Student: How does a binder grip a surface where exposed aromatic rings lie among acidic side chains? That is the problem posed by this DUF402 domain-containing protein from unclassified Chloroflexota.

The target is: MQSSEEFTVHKLDFQGHEVWRYAGRVLARHASSLTLEAVFDHDDEEFFGLRLQRGDRFVETYYIDRWYNVFAIYDGEQGGLKGWYCNIARPARIEANDLFAEDLALDLIVDRRGKWWVADEAEFEALPITKDDRRRASEALTELQRLASARAGPFSAQA

The starting minibinder is: MDRDYSKFDMSRKERRQARRILRLLKRAERNPDDPEKQRSYAREIEDIIFRNDFSSKVKLFGYEILEEFEHGELHRVRSRLKWALLFGSQSVQ

Predicted structure:
């Protein structure tokens, strides 16, 4: 068990096989969500239409009861919000200081004005997942789009 | 706090090449019934890895995804590249 407030995030594919892992520092823990911090440490200028710069902070909220996670991205120097990266995934599972999330390909990117765009729709359409999983993933994307347009939930001024 | 849990750090050029590989994956997904094209895409991926001056860790990662691509695990390759591009090597302060 780690002595610091740190989680290991296990990003899994749709079959539950791990494809990546990273560490995040705990910012907040609630009954149905966990919020972690990671710092962007690359000099890449664009990713999914968002400008990411070294030092930018990812404030990542994972939900155990929703089919998405939401990363709020903050400018590392000025502290201002740049936008959000949202990943459609099966609800996260937490075991001790490990978090597991099964990625379903769809991503929603939201700029700070609330304009959004969807990534990887073709990959999602091709995934051999159940009708129920497909329905839940599609409903999750629709909900995120609605929330983003309304500047509500994870996209409110403080999210 | 250690900034490293990540296995490697990708430079701007390395990340650009990873995005090229993602575009090749999309073409492979659109041509599932053409083995010659699949082999051609694999050769392009290998050329990207071989011909660029990548760090040792990035080259190792590249050859891992090439092997997965050659075994037809395209959704796994895409997911690994996506998360590597978001959360490659990062320090936590």
């Amino acid at each position: 068990m780690q002595s610091s407030e740190e989680f290991t995030v296990h990003k899994l594919d749709f079959q539950g096989h791990e494809v990546w892992r990273y560490a995040g520092r705990v910012l907040a823990r609630h009954a149905s969500s966990l919020t972690l911090e990671a710092v962007f440490d690359h000099d890449d200028e664009e990713f999914f239409g968002l400008r990411l710069q070294r030092g930018d902070r990812f404030v990542e909220t994972y939900y155990i009861d929703r089919w998405y996670n939401v990363f709020a991205i903050y400018d590392g120097e000025q502290g201002g919000l740049k936008g959000w990266y949202c990943n459609i995934a099966r609800p996260a599972r937490i075991e001790a200081n490990d978090l597991f999330a099964e990625d379903l390909a769809l991503d929603l990117i939201v700029d700070r004005r609330g304009k959004w765009w969807v990534a990887d729709e073709a990959e999602f359409e091709a995934l051999p997942i159940t009708k129920d999983d497909r329905r839940r993933a599609s409903e999750a994307l629709t909900e995120l789009q609605r929330l983003a347009s309304a500047r509500a939930g994870p996209f409110s001024a403080q999210a | 706090m250690d900034r490293d849990y990540s296995k490697f750090d990708m430079s701007r050029k390395e990340r650009r090449q990873a995005r090229r590989i993602l575009r090749l994956l999309k073409r492979a997904e659109r041509n599932p019934d053409d083995p010659e094209k699949q082999r051609s895409y694999a050769r392009e991926i290998e050329d990207i890895i071989f011909r660029n001056d990548f760090s040792s860790k990035v080259k190792l990662f590249g050859y891992e995804i090439l092997e997965e691509f050659e075994h037809g695990e395209l959704h796994r390759v895409r997911s690994r590249l996506k998360w590597a591009l978001l959360f490659g090597s990062q320090s936590v302060q």

Tutor: Rings favor nonpolar cover, while acids need water or polar partners. All structures and binding effects here are a model's estimates, not measurements. Each round edits the binder and is compared with the best design so far.

Student: Does R12K/A84P cost us binding?

Tutor: Yes, predicted binding falls, with no reliable pose. Binder R12 in helix 1 only grazed target D43, while A84 in helix 4 lay against target W20. Proline may disrupt that helix, though the edits aren't separated. Neither stays.

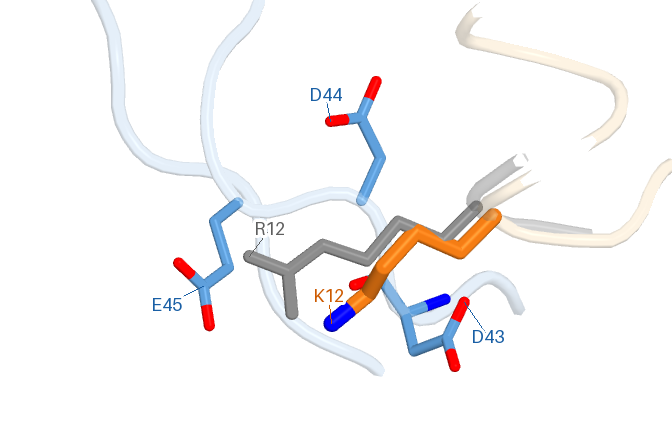
R12K laid onto the earlier pose near target D43, D44 and E45, with the old side chain gray, the new orange and target residues blue. Here and below, any dashes link polar atoms that lie close in one sampled model; only those that persist from model to model count as bonds in the text.

Student: Does F61I/S79W compromise recognition?

Tutor: No, predicted recognition is about the same. Isoleucine in helix 3 loses F61's contact with target W20, while tryptophan in helix 4 trades target V19 for D13, F14, D103 and A105. Loss and gain may cancel. We keep the starting design.

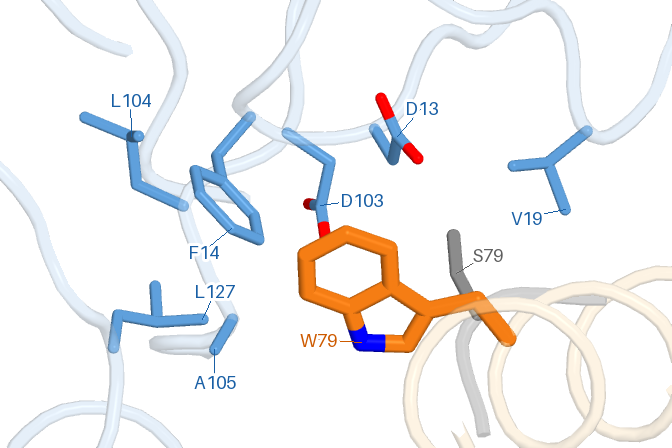
S79W with target D13, F14, V19, D103 and A105.

Student: Does R15E/L85F make a weaker binder?

Tutor: Yes, it is predicted weaker, and its pose is uncertain. Binder R15 lay against target H42, and L85 brushed target F40. Glutamate near the target's acidic D43, D44 and E45 could be repelled, or phenylalanine could crowd the interface. Both are dropped.

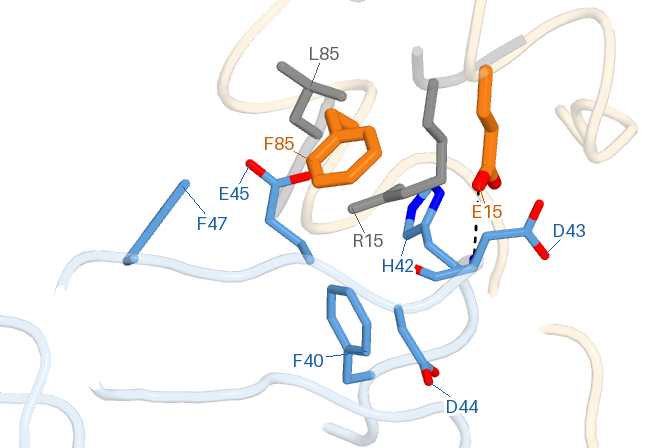
R15E/L85F with target F40, H42, D43, D44, E45 and F47.

Student: Does D9K/R80Y leave binding unchanged?

Tutor: No, computed binding rises. Binder loop residue D9 had no stable partner; lysine forms a salt bridge with target D41 and touches H42, despite the like charge of target R54 nearby. Tyrosine in helix 4 shifts contact from target V19 to W20. Both carry forward, with credit unresolved.

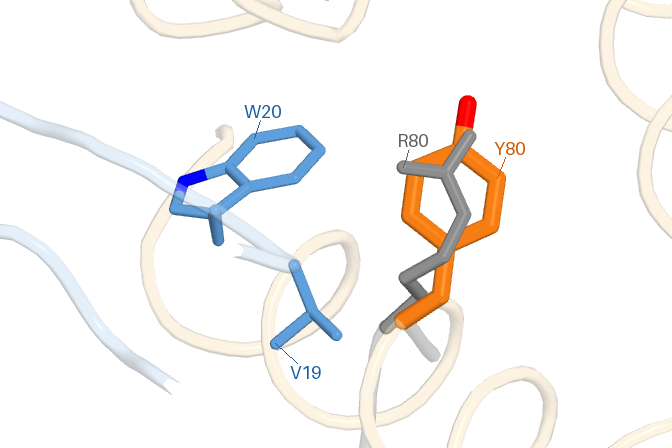
R80Y with target V19 and W20.

Student: Is there a price for F87N?

Tutor: Yes, predicted binding drops. Binder F87 in helix 4 nestled among target K11, W20, Y22 and F71; asparagine retains only W20. A small polar amide presumably fills this largely aromatic pocket poorly. F87 stays.

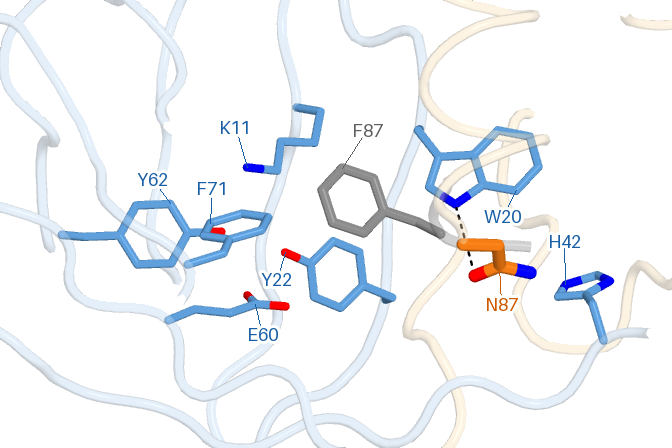
F87N with target K11, W20, Y22 and F71.

Student: Does recognition suffer with Y5R/W83G?

Tutor: Yes, modelled recognition worsens. Binder loop position 5 touches target W20 either way. But W83 spanned target K11, W20, Y85, N87 and D103, and glycine merely skims W20. Losing that broad ring is the likelier cause, though not isolated. Neither is kept.

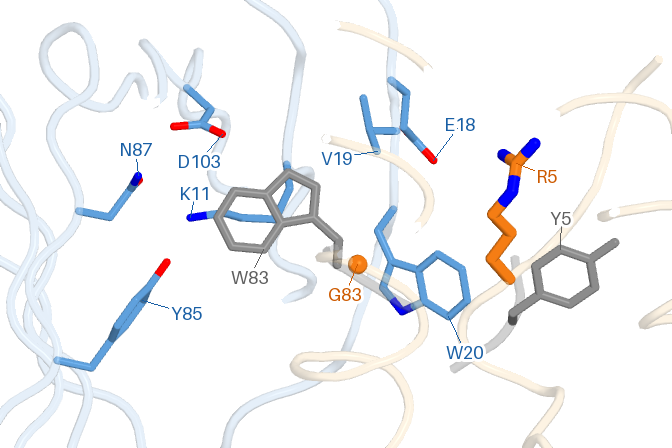
W83G/Y5R with target K11, W20, Y85, N87 and D103.

Student: Would R15Q/K82E weaken the binder?

Tutor: Yes, it is predicted far weaker, without a dependable pose. Binder R15 had a salt bridge to target E45, and K82 in helix 4 bridged target D107 and D120. Glutamine removes one positive charge and glutamate reverses the other, plausibly a bad match for these acids. Both are discarded.

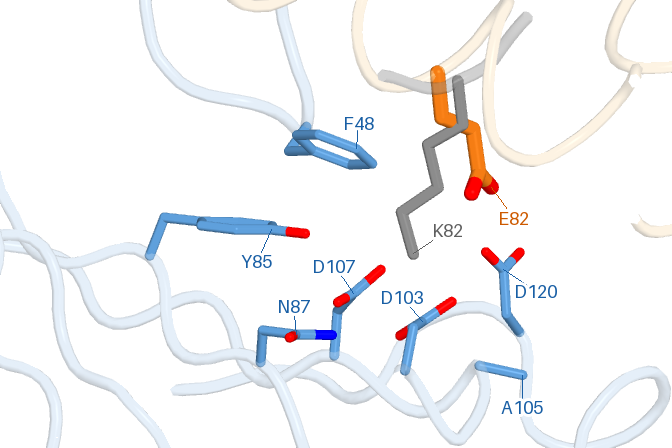
K82E laid onto the earlier pose near target D103, A105, D107 and D120.

Student: Does binding stay level with R30N/Q93Y?

Tutor: No, expected binding goes down. Binder R30 in helix 1 touched target A122 and paired with E123; the shorter, neutral asparagine holds neither. At the binder's tail, tyrosine keeps little of Q93's contact with target V39. Either loss could matter, and neither edit stays.

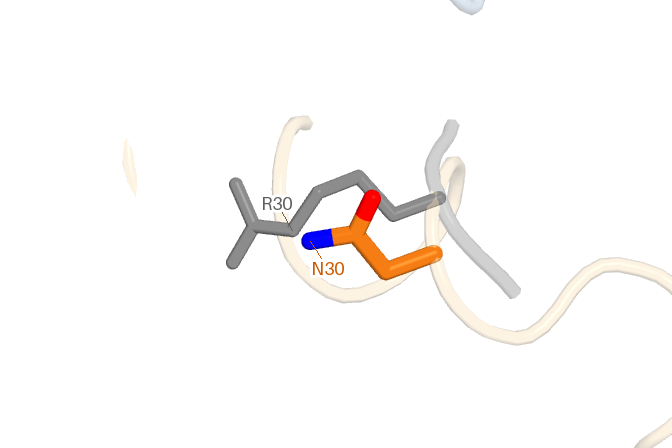
R30N with the old binder laid onto the new pose, and no target residue close enough to draw.

Student: Does the reversal Y80R cost anything?

Tutor: No, it gains predicted binding. Arginine gives up tyrosine's contact with target W20 but rests against V19 and hydrogen-bonds to its backbone, apparently suiting this strand better. R80 returns, leaving D9K as the only change from the start, so the lysine deserves credit for the earlier gain.

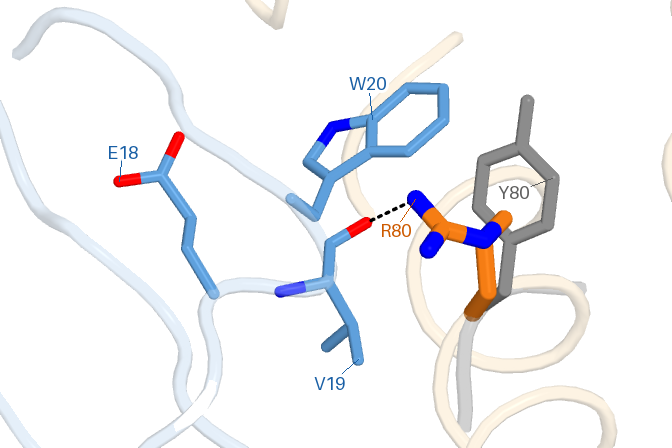
Y80R with target E18, V19 and W20.

Student: Does D4E/E29S impair recognition?

Tutor: Yes, predicted recognition is far worse. Binder loop residue D4 grazed target R21, and E29 in helix 1 touched target E123 despite their like charges. Neither replacement holds a contact, and the pose shifts. Removing a repulsion sounds helpful, so these contacts don't readily explain so large a loss. Both are dropped.

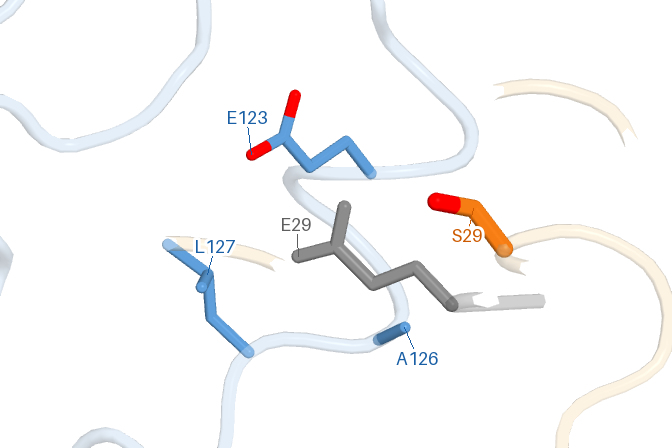
E29S with target E123, A126 and L127.

Student: Is the binder weaker with R27L/F87I?

Tutor: Not weaker; it is predicted stronger. Binder position 27 in helix 1 has no lasting target contact either way. Isoleucine at 87 keeps target K11, W20 and Y22 but loses F71. Alongside F87N, this suggests the pocket needs nonpolar bulk, not necessarily a ring, though the contacts don't explain the gain. Both carry forward.

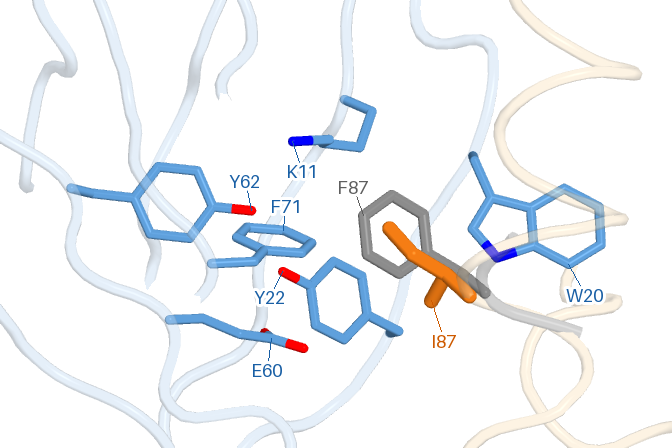
F87I with target K11, W20, Y22 and F71.

Student: Does K26R/E73D leave binding as it is?

Tutor: No, computed binding declines. In helix 1, arginine preserves lysine's salt bridge to target D120 and contact with E123, while binder loop position 73 stays unengaged. Binder R76 loses target H17, but the cause of the decline is unclear. Neither stays.

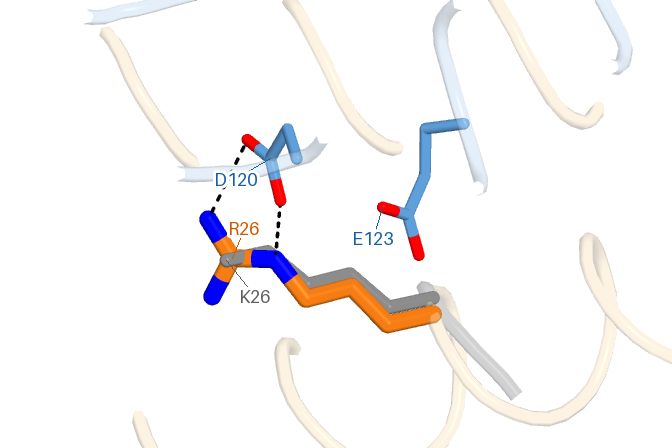
K26R with target D120 and E123.

Student: Do we lose binding with F8L/Q90M?

Tutor: No, predicted binding improves. Leucine in the binder's early loop gives up F8's contact with target W20. Just past helix 4, methionine loses Q90's hydrogen bond to target E60, keeps A38 and F58, and adds F71. A flexible nonpolar chain plausibly suits those rings, though its effect isn't isolated. Both join the best design so far.

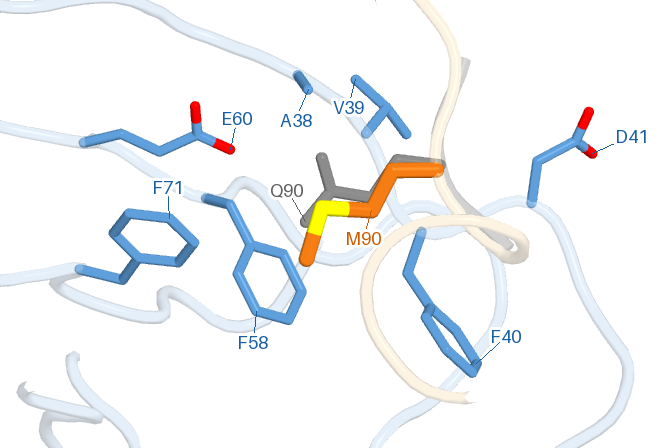
Q90M with target A38, F58, E60 and F71.

Student: Does W83Y/S91T compromise recognition?

Tutor: Yes, modelled recognition slips. Tyrosine keeps the hydrogen bond to target D103 and gains V19, but loses Y85 and N87. Threonine in the binder's tail keeps backbone pairing with target V39 but loses serine's hydrogen bond to D41. Either could be responsible; both are dropped.

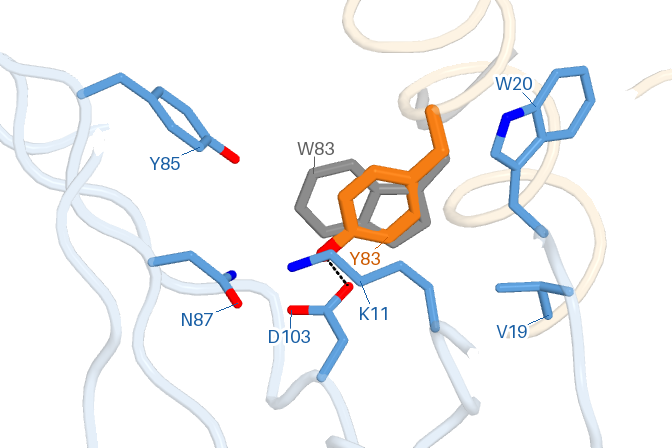
W83Y with target K11, V19, W20, Y85, N87 and D103.

Student: Would W83Y/S89G give a weaker binder?

Tutor: Yes, weaker by prediction. Tyrosine again misses target Y85 and N87. Binder S89, ending helix 4, touched target F40 and H42 and paired with D41's backbone; glycine makes only glancing contacts, perhaps because it is more flexible. W83Y is suspect but never appears alone. Neither is kept.

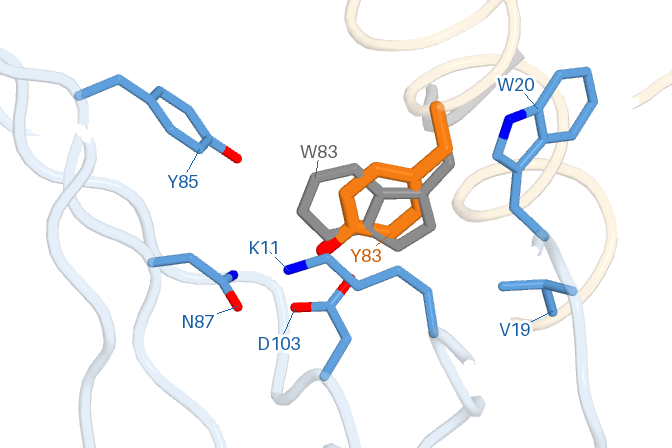
W83Y with target K11, V19, W20, Y85, N87 and D103.

Student: Is binding unchanged by S79L/S91T?

Tutor: No, expected binding falls. Leucine touches target D13, V19 and D103 but cannot make serine's hydrogen bond to D103, and threonine again loses the one to target D41. Those bonds may matter, but tryptophan at 79 was tolerated in an earlier pairing, so bulk alone is a poor explanation. Both serines stay.

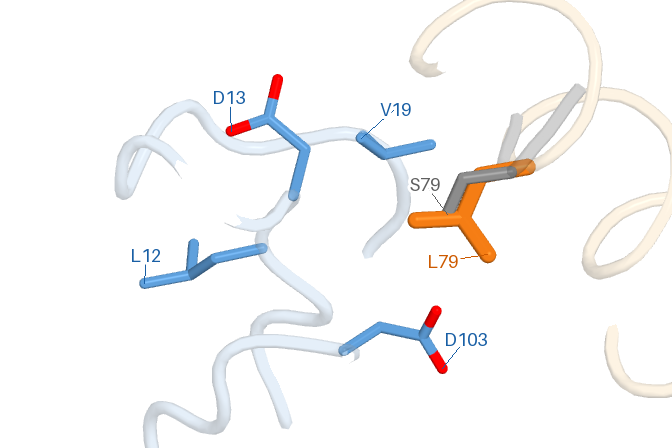
S79L with target D13, V19 and D103.

Student: Does M90K/Q93M cost us binding?

Tutor: Yes, predicted binding decreases. Lysine retains target A38 but loses F58 and F71, consistent with a charge fitting poorly among rings. Methionine at 93 also loses target V39, so the blame can't be assigned. Neither stays.

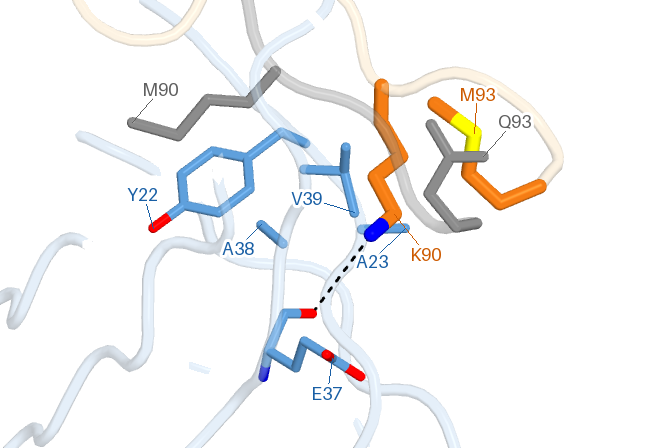
M90K/Q93M with the old binder laid onto the new pose, near target Y22, A38 and V39.

Student: Which design comes out best overall?

Tutor: The one carrying F8L/D9K/R27L/F87I/Q90M. It is predicted to bind far better than the start, with a confidently modelled interface.

Its sequence is: MDRDYSKLKMSRKERRQARRILRLLKLAERNPDDPEKQRSYAREIEDIIFRNDFSSKVKLFGYEILEEFEHGELHRVRSRLKWALLIGSMSVQ

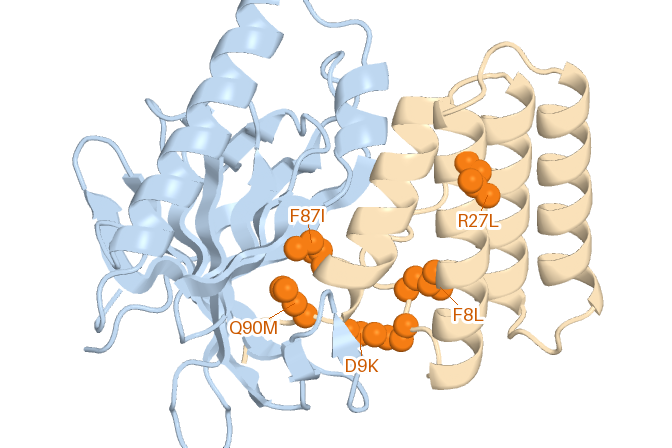
The final complex, with the target pale blue, the binder pale orange and side chains that differ from the start as orange spheres.

Student: What does this target want from a binder?

Tutor: The predictions favor a nonpolar core built around helix 4. Binder W83 supplies a broad ring across target K11, W20, Y85 and N87. I87 supplies nonpolar bulk against target W20, Y22 and F71, and M90 reaches target A38, F58 and F71.

Around it, they favor positive charges facing the target's acids: binder R15 with E45, K26 with D120, R30 with E123, and K82 with D103 and D107. Lysine is preferred to aspartate at binder position 9, although it holds no steady contact in the final model. Hydrogen bonds complete the fit: binder R80 to the backbone of target V19, S79 to target D103, and S89 and S91 along target V39 to D41.

They disfavor a small polar residue at binder position 87 and, less certainly because the edits came in pairs, shrinking W83, charging position 90, removing the positive charges at 15, 30 or 82, and putting proline or glycine in helix 4.